# Design review: a minibinder against a putative archaeal adenylate kinase

The target was a putative adenylate kinase from a Euryarchaeota archaeon, possibly a single domain of it. The site combined a helical stretch bearing several acidic side chains with the target's partly hydrophobic C-terminal end.

Target sequence: MLVALTGTPGTGKSTVAAELARRGYTVVLLDRFAEEHKLISGFDAARGTKEVDVEALDRELRVPAKVGFLVAHYAHRLSVNLAIVLRCHPKVLADRLRARGWPDAKVRENVEAEAIDVITQEAVARLPFVYEIDTTSSTTEATATAALEILQGKVQGREPGRLDWSGEVLSWF

Starting binder, 73 residues: KSKEELIEEIKKRASEKYPDGEKRVEELLKEYEEEGIKKGISFKRFLAWLFYAIAHAPTAEEFTESILSFLNR

Predicted structure:
């Protein structure tokens, strides 16, 4: 079973992935895999991120495990059985990205994408099983536990569409 | 920040970026009334998506396709 652990930069993908690995689960950091296999196809200047040849990555990736977490903001575009989308309130996300030293334009780009749930919408259009975890006030440990609960079928309250930040977008204009 | 004011701001931004941008927004608003309401998409979410699409779609065709994809998912 392959699980996409996805979300906008700053929602906690990397820290939750590290906690899952510490708990003994197989975790594949897709950006690292893409770099090692020369699958970087370009650069997204607006978001300041590398673009990955997702189709080629999907063809080359082999995960020899009963359960594997595939981690990237594009992980839901791979051949996965389900997606877990990490979400974060736009104001908290902005604070997290600024703390990384990201320039205002890059922060704004990612906060806007989170506020209109771009990744959830992409995942739901592609996959039958998509769930959300709100990381706004959650610890890394609690978020990792919630991800594992989803795999056990404990999905109540984690359905897509329950976290709606679009009011934040409209308040900006 | 009334709905009307937001629509006018969207039209202004679209016309600055795309050929016939205002007309494209008007057509997408009609598409929302025909399909988006039936699918339970709130007008607020539709407007937020319009602002996002104008900011990120480099061409009028990509802008339109992004919104239609959102409405038809």
């Amino acid at each position: 079973m392959l699980v996409a652990l996805t979300g906008t930069p700053g929602t906690g993908k990397s820290t939750v992935a590290a906690e899952l690995a510490r708990r003994g689960y197989t975790v594949v950091l897709l950006d690292r895999f893409a770099e090692e296999h020369k699958l970087i196809s370009g650069f997204d200047a607006a978001r300041g991120t590398k673009e990955v040849d997702v189709e080629a990555l999907d063809r080359e990736l082999r995960v020899p495990a009963k359960v594997g977490f595939l981690v990237a903001h594009y992980a839901h575009r791979l051949s996965v059985n389900l997606a877990i989308v990490l979400r974060c309130h736009p104001k908290v996300l902005a604070d997290r990205l600024r703390a990384r030293g990201w320039p205002d334009a890059k922060v704004r780009e990612n906060v806007e994408a989170e506020a209109i749930d771009v990744i959830t919408q992409e995942a739901v259009a592609r996959l039958p099983f998509v769930y959300e975890i709100d990381t706004t006030s959650s610890t890394t440990e609690a978020t990792a536990t919630a991800a594992l609960e989803i795999l056990q079928g404990k999905v109540q309250g984690r359905e897509p569409g329950r976290l709606d930040w679009s009011g934040e977008v409209l308040s900006w204009f | 920040k009334s709905k009307e004011e937001l629509i006018e701001e969207i039209k202004k931004r679209a016309s600055e970026k795309y050929p016939d941008g205002e007309k494209r927004v008007e057509e997408l608003l009609k598409e929302y009334e025909e399909e988006g309401i039936k699918k339970g998409i709130s007008f607020k979410r539709f407007l937020a998506w319009l602002f996002y699409a104008i900011a990120h779609a480099p061409t009028a065709e990509e802008f339109t396709e992004s919104i239609l994809s959102f409405l038809n998912r």

The binder lay against this site mainly through helix 3, with support from helices 1 and 4. All mutations are in the binder, while Arg47 and every residue numbered above 100 belong to the target. Structures were predicted, and each reported effect rests on a computed interface score, not a measurement. Each variant was compared with the baseline, the best design up to that point.

## 1. p.Arg45Ala/p.Phe51Leu

In helix 3, Arg45 formed a salt bridge with target Asp117, and Phe51 rested against Leu170 and Phe173. Predicted affinity fell. No reliable pose emerged, so the loss of either the charge or the aromatic ring could have been responsible.

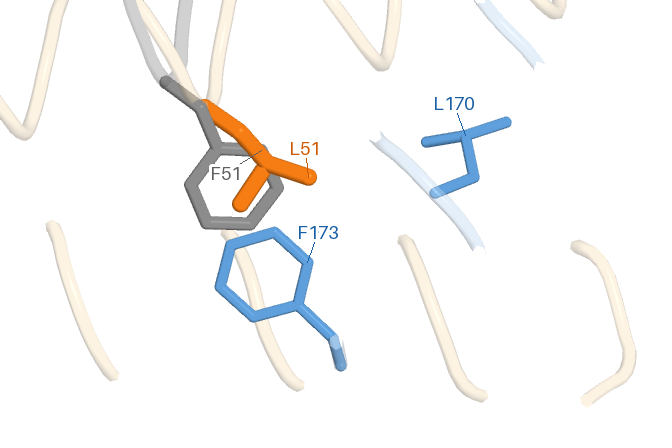
Position of p.Phe51Leu by target Leu170 and Phe173, with the old side chain gray, the new one orange and target residues blue. Dashes in these pictures mark polar contacts in a single prediction; the description keeps to bonds found in a majority of the models.

## 2. p.Tyr52Arg/p.His56Asn

Further along helix 3, Tyr52 covered target Glu112, Ala113, Ile116 and Val118, while His56 hydrogen-bonded to Glu109. The pair was predicted to destabilize the complex severely. The binder could not be placed with confidence; putting a charge on a largely nonpolar patch may have contributed.

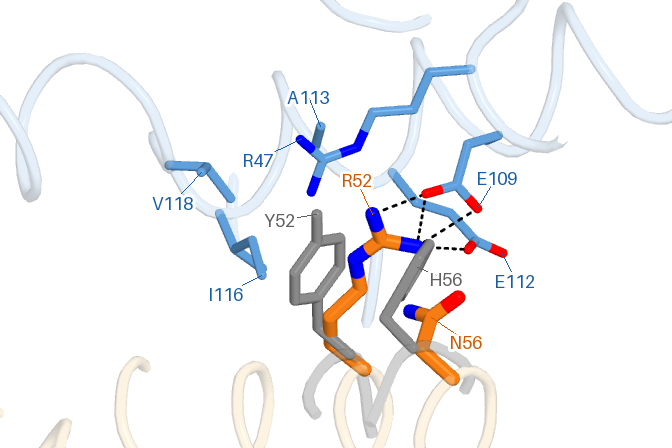
Mutations p.Tyr52Arg/p.His56Asn beside target Glu109, Glu112, Ala113 and Ile116.

## 3. p.Leu6Ile/p.Arg45Gln

Leu6 in helix 1 touched target Leu170, and Arg45 paired with Asp117. This variant was inferior by the score, and its pose was uncertain. Glutamine can hydrogen-bond but cannot form a salt bridge, a plausible cost that could not be separated from the change at position 6.

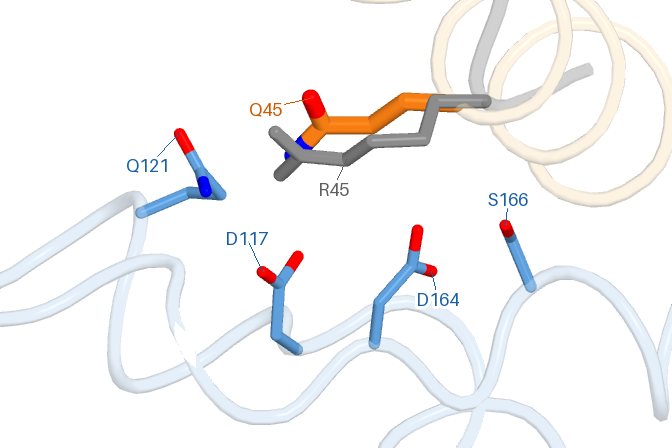
The p.Arg45Gln site with target Asp117, Gln121, Asp164 and Ser166.

## 4. p.Tyr52Ile/p.His56Arg

Tyr52 lay across the patch around target Ile116, next to the hydrogen bond from His56 to Glu109. Predicted affinity rose sharply, and both mutations entered the baseline.

Ile52 kept Glu112 and Ile116 but exchanged Ala113 and Val118 for Val169 and Trp172. Arg56 formed salt bridges with Glu109 and Glu112 and hydrogen-bonded to the Glu109 backbone, despite the like charge of target Arg47 nearby. Elsewhere, binder Arg45 reached the Gly161 backbone and Phe70 met Ile116. A compact hydrophobe spanning both parts of the site and a cation between two carboxylates probably both helped.

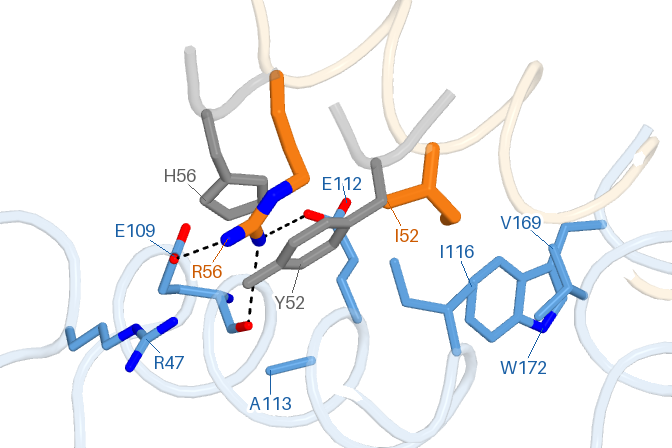
Mutations p.Tyr52Ile/p.His56Arg among target Glu109, Glu112, Ile116, Val169 and Trp172.

## 5. p.Glu9Met/p.Ala48Leu

Glu9 in helix 1 had no consistent target contact, whereas Ala48 in helix 3 sat against Ser166 and Val169. The mutations were predicted to diminish binding greatly. No dependable pose resulted. Leucine may have been too bulky for a space that fitted a methyl group.

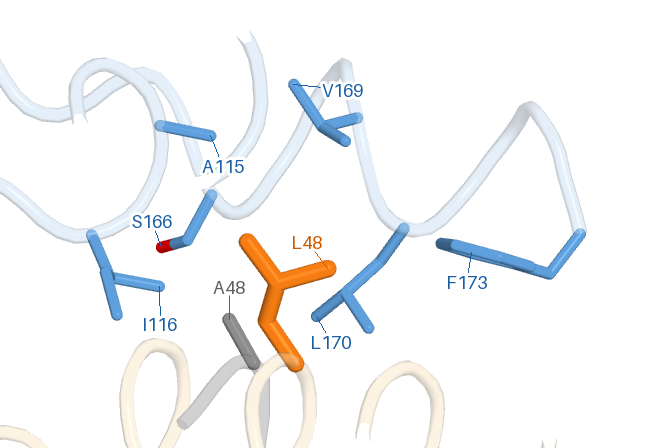
The p.Ala48Leu site near target Ile116, Ser166, Val169 and Leu170.

## 6. p.Lys1Leu/p.Arg45Leu

The N-terminal Lys1 hydrogen-bonded to the backbone of target Phe173. Arg45 now bridged Asp117 and Asp164 and also bonded to the Gly161 backbone. Predicted affinity dropped steeply, and the binding geometry was unresolved. Leucine side chains could replace none of these polar interactions.

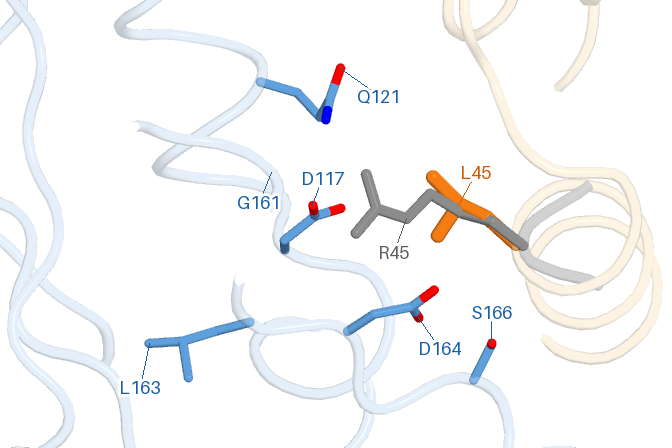
Mutation p.Arg45Leu, overlaid on the earlier design's pose, near target Asp117, Gly161 and Asp164.

## 7. p.Ile52Tyr/p.Ala55Arg

Ile52 linked target Glu112 and Ile116 to Val169 and Trp172, while Ala55, also in helix 3, only grazed Glu112. By the score, the variant was far inferior.

Tyr52 resumed its original contacts, abandoning Val169 and Trp172, and the Arg45–Gly161 and Phe70–Ile116 contacts disappeared. Arg55 paired with Glu112 but approached target Arg108. The larger ring probably altered how the binder sat, although repulsion at position 55 may also have counted.

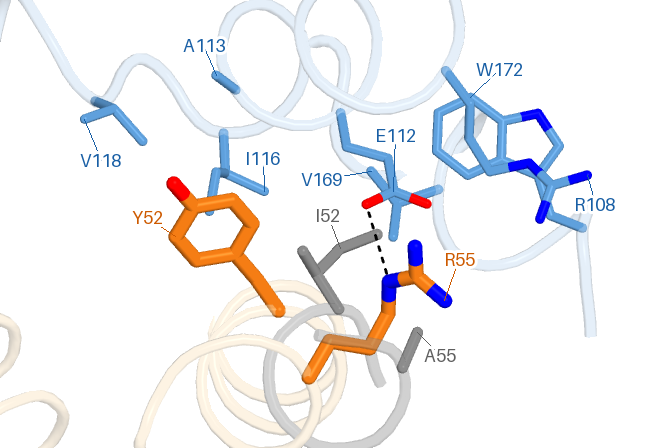
Mutations p.Ile52Tyr/p.Ala55Arg with target Arg108, Glu112, Ile116, Val169 and Trp172.

## 8. p.Phe51Tyr/p.Arg56Asn

Phe51 touched target Phe173, and Arg56 engaged both Glu109 and Glu112. Together, the mutations were predicted to destabilize the complex.

Tyr51 contacted Val169, Trp172 and Phe173, and binder Ile10 replaced Arg13 against Phe173. Asn56 offered only a hydrogen bond to Glu112. Losing the salt bridges seemed the likelier cause, since asparagine is short and neutral.

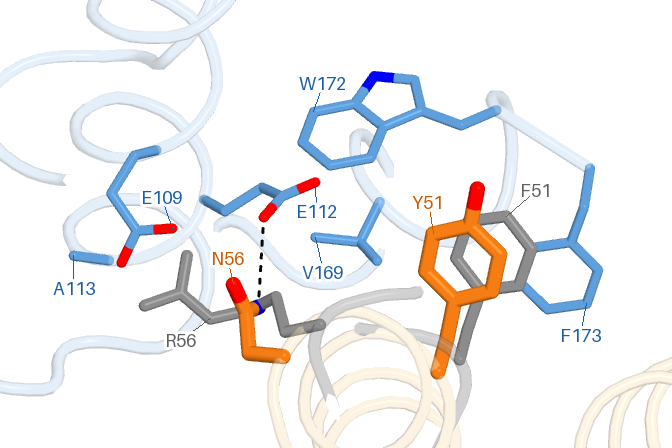
Mutations p.Phe51Tyr/p.Arg56Asn beside target Glu109, Glu112, Trp172 and Phe173.

## 9. p.Arg45Tyr/p.Leu47Phe

Arg45 held target Asp117, Asp164 and the Gly161 backbone; binder Leu47 in helix 3 scarcely reached Leu170. A large fall in predicted affinity followed. There was no trustworthy pose to inspect, but removing the cation from an acidic pocket was again a reasonable suspect.

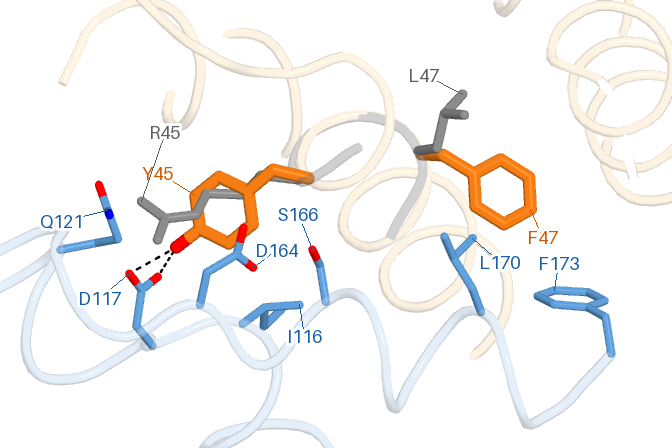
Mutations p.Arg45Tyr/p.Leu47Phe near target Asp117, Asp164, Leu170 and Phe173.

## 10. p.Lys44Asp/p.Ala55Lys

Lys44 in helix 3 leaned on target Leu170, and Ala55 made marginal contact with Glu112. The pair was predicted to boost binding and was carried forward.

Asp44 still touched Leu170. Lys55 formed a salt bridge with Glu112 and lay against Phe173, though close to Arg108, while binder Arg73 gained a hydrogen bond to the Gln121 backbone. Lysine's charged tip and aliphatic stem plausibly suited this mixed surface, but its effect was not isolated from that of Asp44.

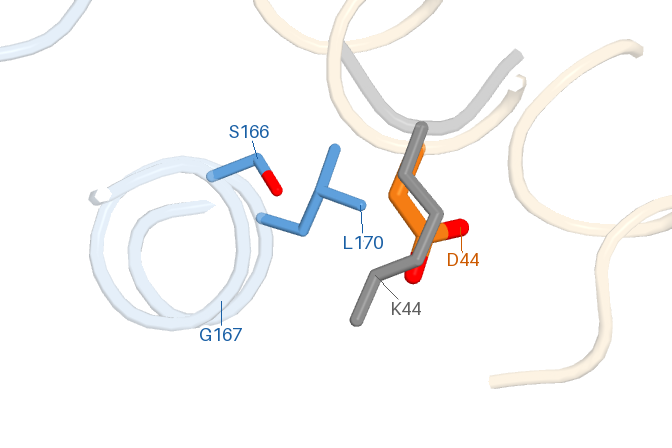
The p.Lys44Asp site with target Ser166, Gly167 and Leu170.

## 11. p.Trp49Asn/p.Phe51Tyr

Trp49 in helix 3 rested on target Ile116, and Phe51 on Leu170 and Phe173. The variant was inferior by the score.

Asn49 still touched Ile116 and hydrogen-bonded to Gln121, while Tyr51 traded Leu170 for Trp172. Binder Leu6 and Ile10 took over from Lys1 and Arg13 at Phe173, and Arg73 gained a salt bridge to Asp117. The new contacts may not have compensated for the lost nonpolar surface of tryptophan.

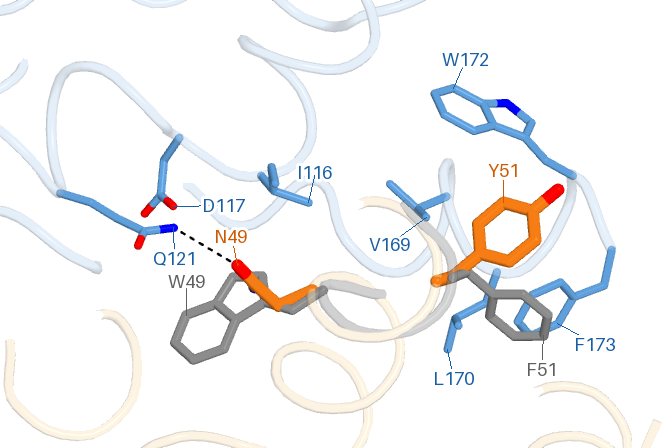
Mutations p.Trp49Asn/p.Phe51Tyr among target Ile116, Gln121, Leu170, Trp172 and Phe173.

## 12. p.Arg13Phe/p.Leu47Phe

Arg13 in helix 1 lay against target Phe173, while binder Leu47 just brushed Leu170. These mutations were predicted to diminish binding.

Phe13 made no lasting contact. Phe47 met Leu170 and Phe173, but Phe51 shifted from Leu170 to Val169 and Trp172, and Arg45 lost its hydrogen bonds to the Gly161 and Leu163 backbones. The added bulk may have displaced useful contacts.

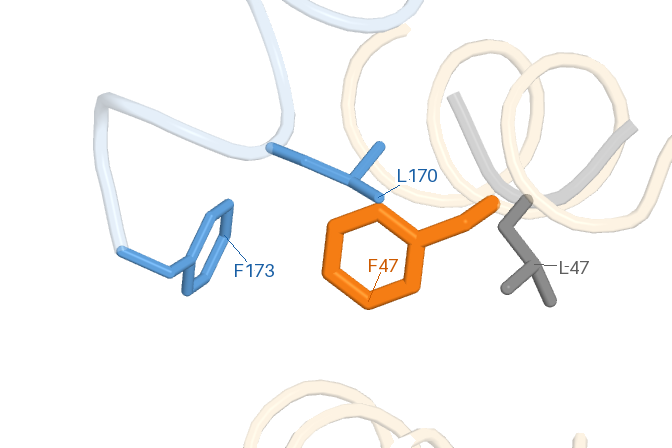
Mutation p.Leu47Phe next to target Leu170 and Phe173.

## 13. p.Leu6Asn/p.Phe51Tyr

Leu6 touched target Leu170, and Phe51 touched both Leu170 and Phe173. The combination was predicted to stabilize the complex and became the baseline.

Asn6 had no persistent target contact, Tyr51 kept the same partners, and Arg73 lost its backbone hydrogen bond to Gln121. The contacts did not explain the gain. Tyr51 had also appeared in two inferior variants, so it could not be credited alone.

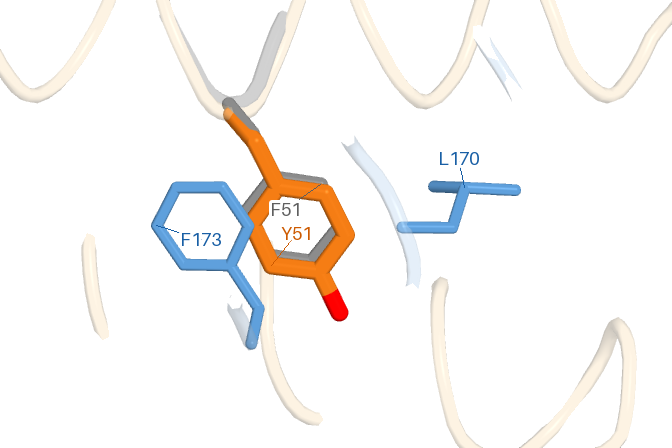
Mutation p.Phe51Tyr next to target Leu170 and Phe173.

## 14. p.Tyr51Phe/p.Ile52Tyr

Tyr51 contacted target Leu170 and Phe173; Ile52 contacted Glu112, Ile116, Val169, Trp172 and Phe173. Predicted affinity fell markedly.

Phe51 retained both partners, but Tyr52 again turned to Ala113 and Val118 and lost the target's C-terminal residues. Arg45 also released Gly161, although binder Ser42 gained a hydrogen bond to Asp164. The resemblance to variant 7 pointed to position 52 as the main cause.

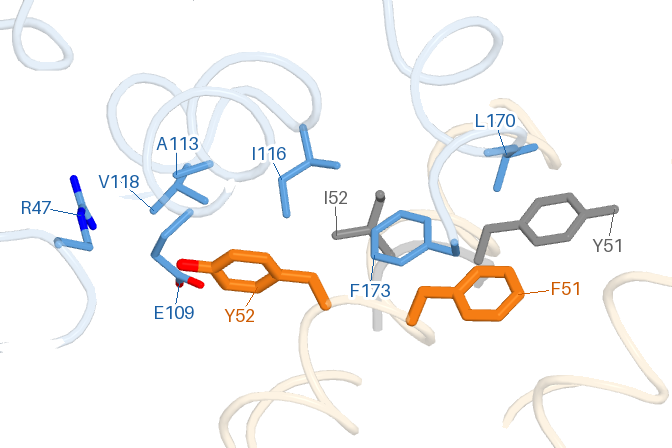
Mutations p.Tyr51Phe/p.Ile52Tyr with target Ala113, Ile116, Val118, Leu170 and Phe173.

## 15. p.Arg45Tyr/p.Tyr51Leu

Arg45 paired with target Asp164 and bonded to the Gly161 and Leu163 backbones, while Tyr51 covered Leu170 and Phe173. The score placed this variant far below the baseline.

Tyr45 lay against Ile116, Asp117 and Ser166, hydrogen-bonding to Asp117, and Leu51 kept only Phe173. The Lys55–Phe173 and Phe70–Ile116 contacts also vanished. A neutral ring apparently could not substitute for arginine's network, and the smaller leucine may have added to the loss.

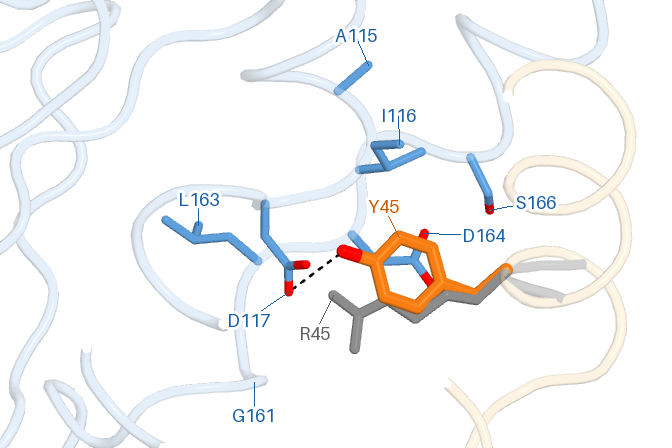
The p.Arg45Tyr site among target Ile116, Asp117, Gly161, Leu163 and Asp164.

## The best design and what the target favors

Variant 13 was the best overall, far superior to the start by the score and with a confidently predicted interface. It carried p.Leu6Asn/p.Lys44Asp/p.Phe51Tyr/p.Tyr52Ile/p.Ala55Lys/p.His56Arg.

Final sequence: KSKEENIEEIKKRASEKYPDGEKRVEELLKEYEEEGIKKGISFDRFLAWLYIAIKRAPTAEEFTESILSFLNR

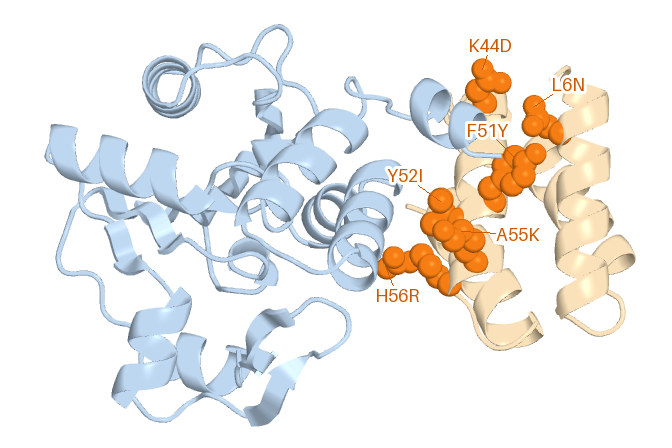
The final complex, with the target pale blue, the binder pale orange and side chains that differ from the start as orange spheres.

Because mutations always came in pairs, preferences at single positions remained inferences. The predictions favored a helix 3 with a nonpolar center and cationic flanks. At the center, they favored a compact hydrophobe, Ile52, joining target Ile116 to Val169 and Trp172, a small Ala48 against Ser166 and Val169, Trp49 on Ile116, and an aromatic residue at 51 over Leu170 and Phe173. On the flanks, they favored Arg45 at target Asp164 and the neighboring backbone, with Lys55 at Glu112 and Arg56 between Glu109 and Glu112.

The predictions argued against replacing Arg45, as every variant that did so fared worse. They also disfavored tyrosine or arginine at 52, asparagine at 49 or 56, leucine at 51, and extra bulk at binder positions 47 and 48.